Biochemist: The target is a PaaI family thioesterase from Sphingomonadaceae: MIRLPPYGEALGIEPIRDEHSRLVLKLPFGNHVSGRPGFLHGGAIAGLLEIAGIMSLYDQLGEDDRPQVKPITVTTDFMRNGFPKMTYAAGIITRSGRRMANVESFAWQDDESKPIAASRMNLLLVRK

The starting minibinder is: MSENRLLDLHYYIWRATLYYDPTKEEGFKQVIQFVKENLGITPEEEEEAKKILPKVVKKYFLN

Predicted structure:
Amino acid sequence: MIRLPPYGEALGIEPIRDEHSRLVLKLPFGNHVSGRPGFLHGGAIAGLLEIAGIMSLYDQLGEDDRPQVKPITVTTDFMRNGFPKMTYAAGIITRSGRRMANVESFAWQDDESKPIAASRMNLLLVRK
Amino acid sequence: MSENRLLDLHYYIWRATLYYDPTKEEGFKQVIQFVKENLGITPEEEEEAKKILPKVVKKYFLN
């Protein structure tokens, strides 16, 4: 079972499975994630994207392979404003090796084909 | 402290634990130092981080 990191619990993230069993993170809107009035806090969106990528990687690796994940680079692009409603995020593993993974994540509200933000991550994987 | 600020503490604590093992004395200190360096915290906020981190360790890192 993939556990939310402590920051994910603090944000109020709810992990779910979509109709294809893909891991999707839901971020409910609330005052704690409000930026400017009427907009999501950019930091909350960035955090959601980072958690989505890392949790999606763990989901793909499976229960028997839980390396320590150390982010090497994280780049986040904010494409559209986030509004005060539910936000969703998912990760896509673009490469997964023994020591490194490349992961992308994207966040959307109404239309998955029009994400509000996306992230790219290079992650060091430490296995023992 | 504000809700946003408290979430910043949680974020930086979580990020630090990706690099430093908080179950060890040295790792615990490294997590707190990471938060201080990245967020510029007050003494009150440092004490709050020192209260949060043991709870994080107990819930997420101890088997």

Structural biologist: Every structure and effect on binding here is computed, so each is a plausible guess rather than a measurement.

Biochemist: What does R15A/Y19F do to the binder?

Structural biologist: Both sit on helix 1. R15 forms a salt bridge with target E50 and touches P71, while Y19 lies against target K70 and P71 and hydrogen-bonds to the P71 backbone. The mutant ranks far worse, with no reliable placement on the target. Removing both the charge and the hydroxyl probably costs polar anchors, though their shares are unclear.

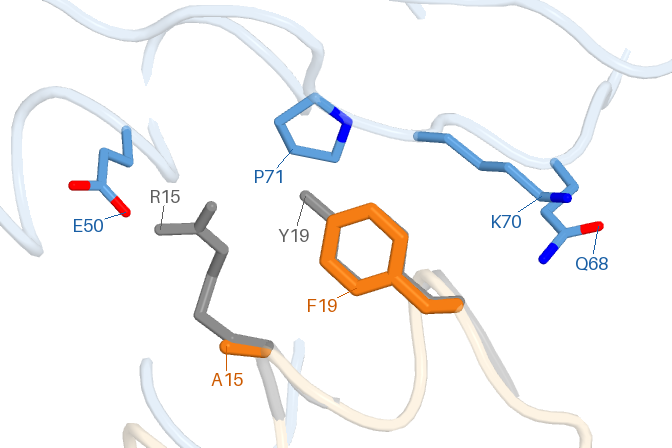
R15A/Y19F overlaid on the earlier pose, with old side chains gray, new ones orange, and target E50, Q68, K70 and P71 blue. Only one of the repeated predictions is pictured each time, with dashes for its possible hydrogen bonds; the text follows the consensus of the predictions, so the two can differ.

Biochemist: And N4E/K59V?

Structural biologist: N4, on helix 1, hydrogen-bonds to the target's H32 backbone. K59, on helix 3, pairs with target E9 and bonds through its own backbone to target R3. This mutant is far less likely to bind, by the model, and its position is uncertain. Valine cannot keep the salt bridge, and glutamate lacks asparagine's hydrogen-bond donor; either could matter.

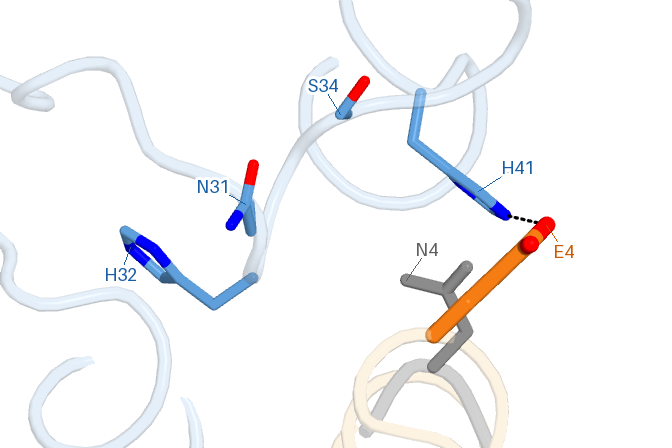
N4E beside target N31, H32, S34 and H41.

Biochemist: How about R15K/Y60W?

Structural biologist: R15 contacts target E50 and P71. Y60, on helix 3, rests against target R3, P5, P6 and E9, hydrogen-bonding to E9. The pair ranks better and becomes the working design. K15 keeps the E50 salt bridge, while W60 covers target R3 through P6 and makes a backbone hydrogen bond to R3. The broader ring may suit that proline-rich stretch, but neither mutation can be credited alone.

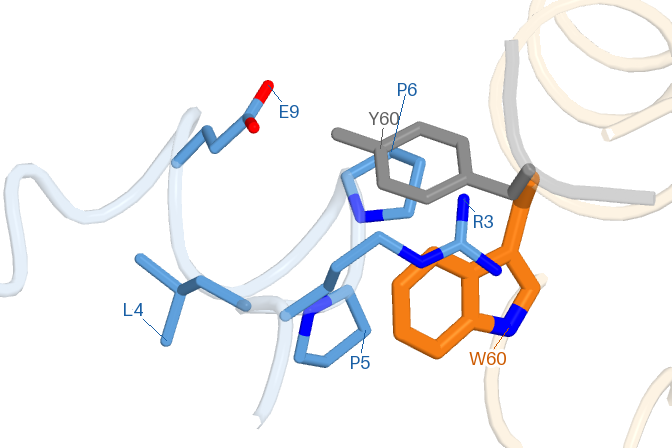
Y60W with target R3, L4, P5, P6 and E9.

Biochemist: What happens with L18W/Y19Q?

Structural biologist: L18, on helix 1, touches target P71, and its backbone bonds to target Q68. Y19 meets target K70 and P71. The mutant is far inferior to the working design by the score. W18 reaches target E50, P71 and V74, but Q19 finds no lasting partner. Binder W60 gains target Y58, while binder N4 loses its bond to target H32 and binder Y11 loses target E50. Those distant changes suggest that the whole binder shifts.

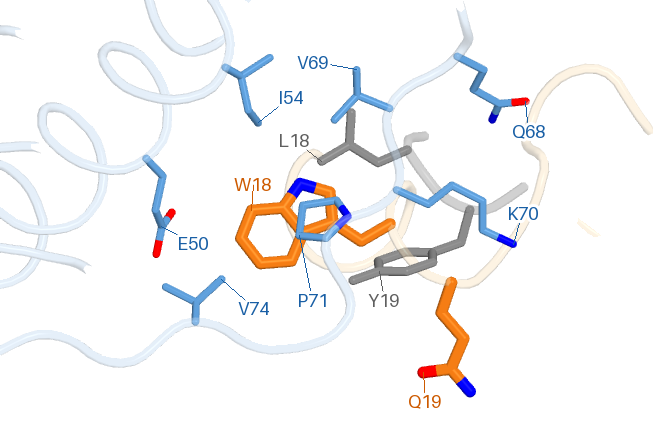
L18W/Y19Q amid target residues including E50, Q68, K70, P71 and V74.

Biochemist: How does H10Y/L18M fare?

Structural biologist: H10, on helix 1, lies against target Y7 and A10, and L18 meets target Q68 and P71. The mutant is predicted to bind worse. Both replacements keep the same partners, so the contacts don't explain the drop.

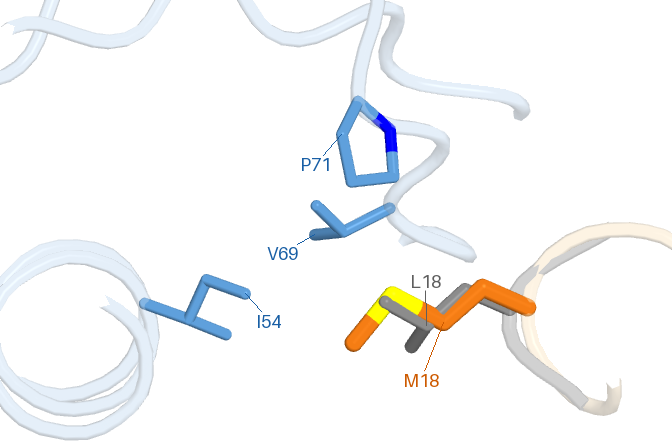
L18M near target I54, V69 and P71.

Biochemist: What about H10F/W60V?

Structural biologist: H10 touches target Y7 and A10, and W60 spans target R3 through P6. These mutations are expected to hurt greatly, and no convincing complex emerges. Valine probably covers too little of the target's prolines, although losing histidine's polar ring may contribute.

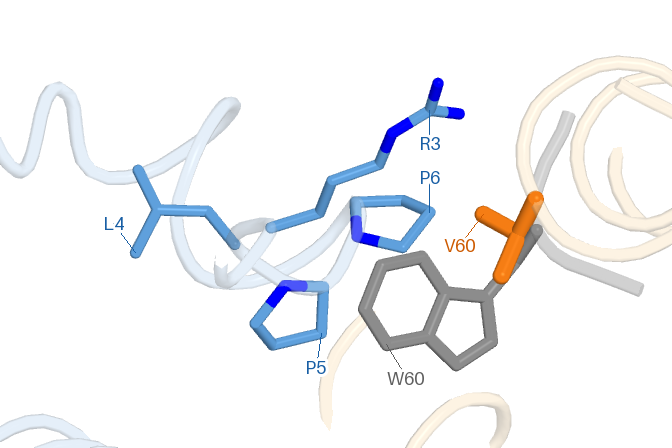
W60V beside target R3, L4, P5 and P6.

Biochemist: And W14V/Y19Q?

Structural biologist: W14 reaches from helix 1 to target P5, Y7, E50, I51 and I54, while Y19 leans on target K70 and P71. This ranks far worse, without a dependable binding arrangement. Valine likely underfills that largely hydrophobic patch, but Y19Q also appears in an earlier poorly ranked mutant and may share the blame.

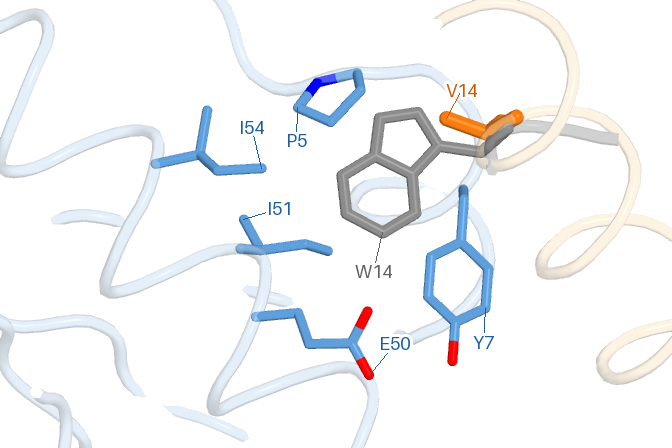
W14V overlaid on the earlier pose, with target P5, Y7, E50, I51 and I54.

Biochemist: What does L18M do alone?

Structural biologist: Leucine contacts target P71 and, through its backbone, Q68. The swap leaves the ranking about the same, so the working design keeps leucine. Methionine preserves both contacts and adds target I54, apparently serving as a similarly sized hydrophobic substitute. That points to H10Y as the likely liability in H10Y/L18M.

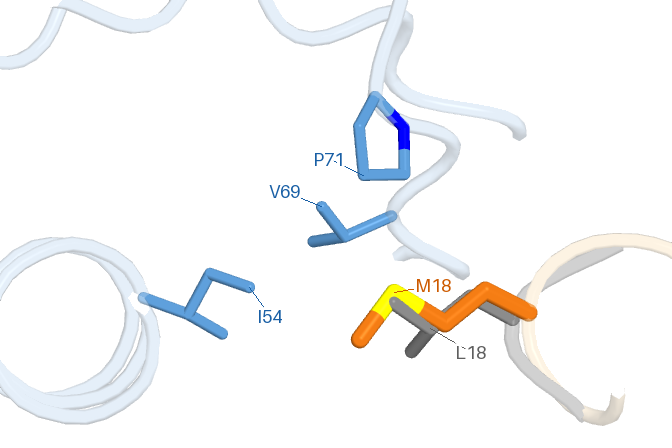
L18M with target I54, V69 and P71.

Biochemist: How about L7S/W60M?

Structural biologist: L7, on helix 1, nestles among target A10, L11 and H32, and W60 covers target R3 through P6. The mutant is predicted to bind far worse and cannot be placed with confidence. Serine is small and polar, and methionine lacks a flat ring, so packing may suffer at both sites.

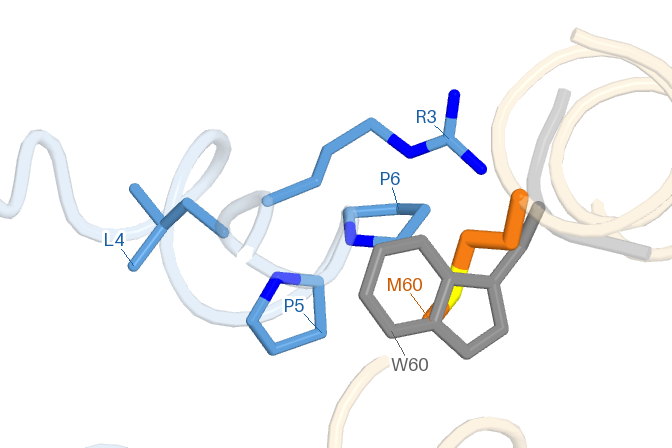
W60M near target R3, L4, P5 and P6.

Biochemist: And L18S?

Structural biologist: L18 offers its side chain to target P71 and its backbone to target Q68. By the score, serine is far inferior. The backbone bond survives, but neither S18 nor binder Y19 now packs against P71. Since methionine is tolerated, a medium-sized hydrophobic side chain seems important here, perhaps also for seating the neighbouring tyrosine.

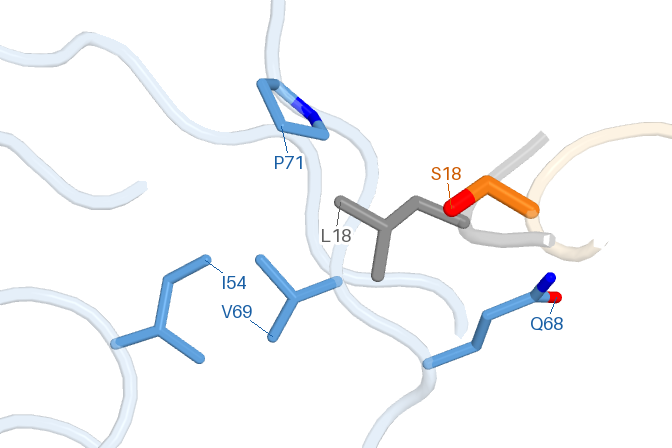
L18S beside target I54, Q68, V69 and P71.

Biochemist: What comes of N4H/N63R?

Structural biologist: N4 bonds to the target's H32 backbone, while N63, at the binder's tail, only grazes target R3. The pair ranks worse. H4 touches target H32 and bonds to the backbones of N31 and S34, R63 has no persistent contact, and binder W60 gains target M55. However, binder E3 loses its bond to target H32, and binder Y11 its packing against target E50. The new bonds may come at the expense of fit elsewhere.

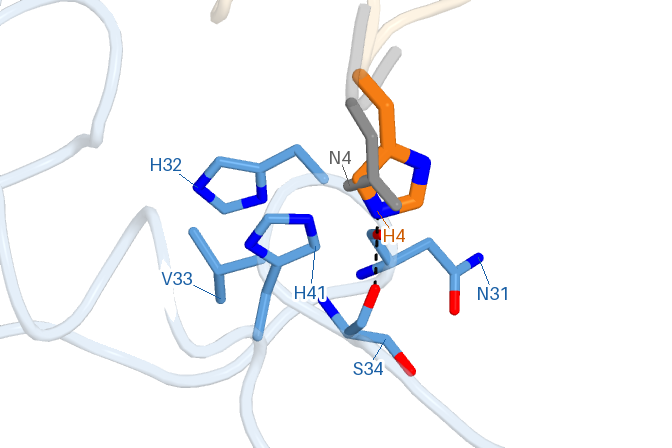
N4H with target N31, H32, V33, S34 and H41.

Biochemist: What about L7R/D8R?

Structural biologist: L7 sits against target A10, L11 and H32, and its neighbour D8 just brushes target H41. The model finds this mutant much less likely to bind and gives it no trustworthy position. A long, charged arginine probably suits leucine's mostly nonpolar site poorly, though the adjacent charge reversal could also hurt.

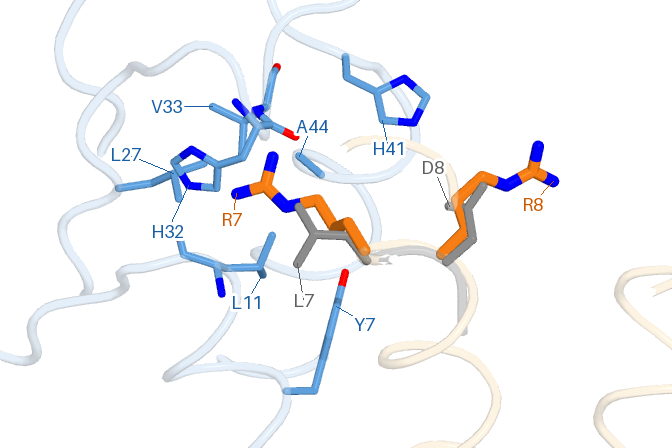
L7R/D8R overlaid on the earlier pose, with target residues including Y7, L11, H32 and H41.

Biochemist: What does P54A do?

Structural biologist: Binder P54 sits in helix 3 without any consistent target contact. The mutant is superior by the score, so P54A joins R15K/Y60W in the working design. Alanine makes no steady contact either, suggesting an indirect effect. Proline lacks the backbone hydrogen used in helical bonding, so alanine may steady the helix carrying binder V56, K59 and W60 to the target.

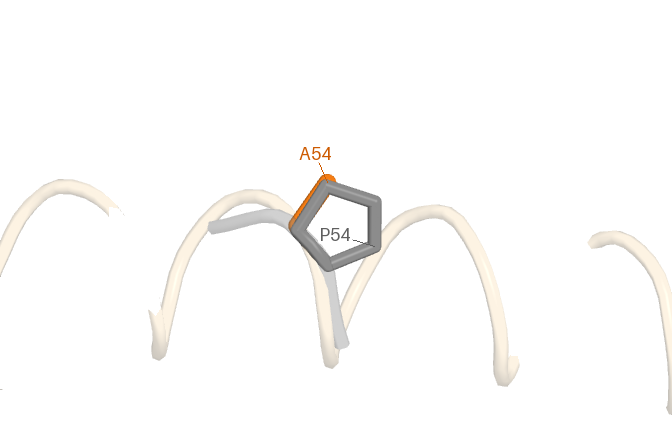
P54A, with no target residue near enough to show.

Biochemist: And A16G/L18M?

Structural biologist: A16, on helix 1, has no regular target partner, while L18 meets target Q68 and P71. Predicted binding is essentially unchanged, and neither mutation is kept. G16 stays out of contact, and M18 retains both partners and adds target V69. Glycine often loosens helices, but seems tolerated in this combination.

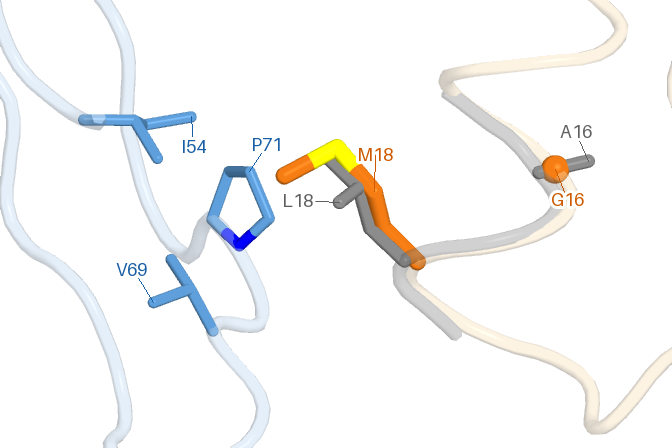
A16G/L18M with target I54, V69 and P71.

Biochemist: How does Y11L/L18F fare?

Structural biologist: Y11, on helix 1, presses against target Y7 and E50 and hydrogen-bonds to E50. L18 contacts target Q68 and P71. The mutant ranks far worse, leaving the complex poorly defined. Leucine cannot supply tyrosine's hydrogen bond, and a rigid phenylalanine may fit badly beside P71, but their effects aren't separated.

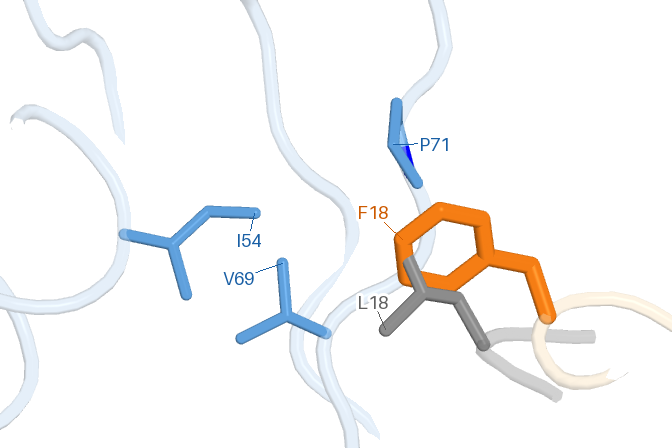
L18F near target I54, V69 and P71.

Biochemist: What about L7F/K59R?

Structural biologist: L7 touches target A10, L11 and H32, while K59 engages target R3 and E9. Together the mutations are expected to hurt badly, and no reliable arrangement is predicted. Hydrophobicity and charge are preserved, so shape may matter at one or both sites.

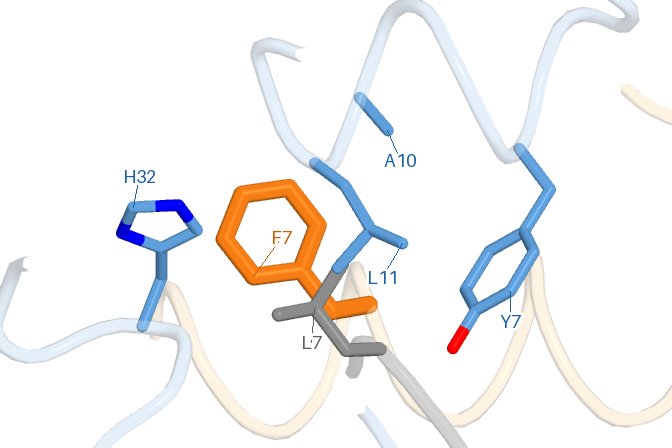
L7F beside target Y7, A10, L11 and H32.

Biochemist: Which design ranks best overall?

Structural biologist: The one carrying R15K/P54A/Y60W, which has a confidently modelled interface and is predicted to bind far better than the start: MSENRLLDLHYYIWKATLYYDPTKEEGFKQVIQFVKENLGITPEEEEEAKKILAKVVKKWFLN

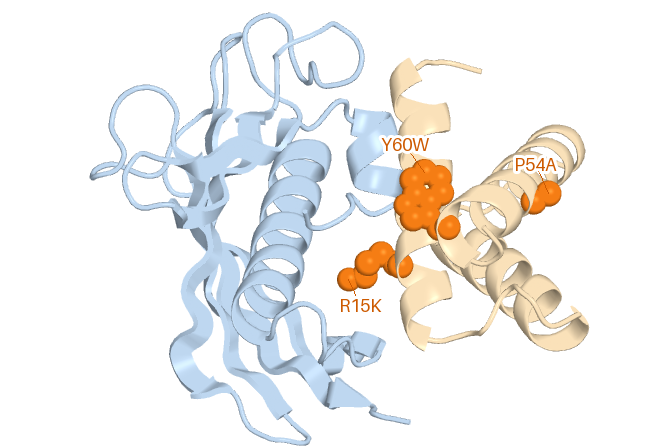
The whole final complex, with the target pale blue, the binder pale orange and the R15K/P54A/Y60W side chains as orange spheres.

Biochemist: So what does this target want from a binder?

Structural biologist: The predictions favor a hydrophobic face on helix 1, edged with polar contacts. Binder L7 fits against target A10, L11 and H32, and the large ring of binder W14 covers the patch around target Y7, I51 and I54. Binder position 18 suits leucine or methionine beside target P71, where binder Y19 adds a ring and a hydrogen bond. Target E50 takes a hydrogen bond from binder Y11 and a positive charge from position 15. Binder E3 and N4 bond to the target's H32 backbone, and histidine seems preferable to tyrosine at binder position 10.

On helix 3, they favor alanine over proline at 54, V56 against target P6, K59 paired with target E9, and a broad aromatic at 60 over target P5 and P6.

The clearest thing to avoid is a small polar residue like serine at binder position 18. Paired mutations also argue, less directly, against shrinking the aromatics, removing the salt bridges or replacing binder L7. Extra contacts alone are no guarantee of better predicted binding.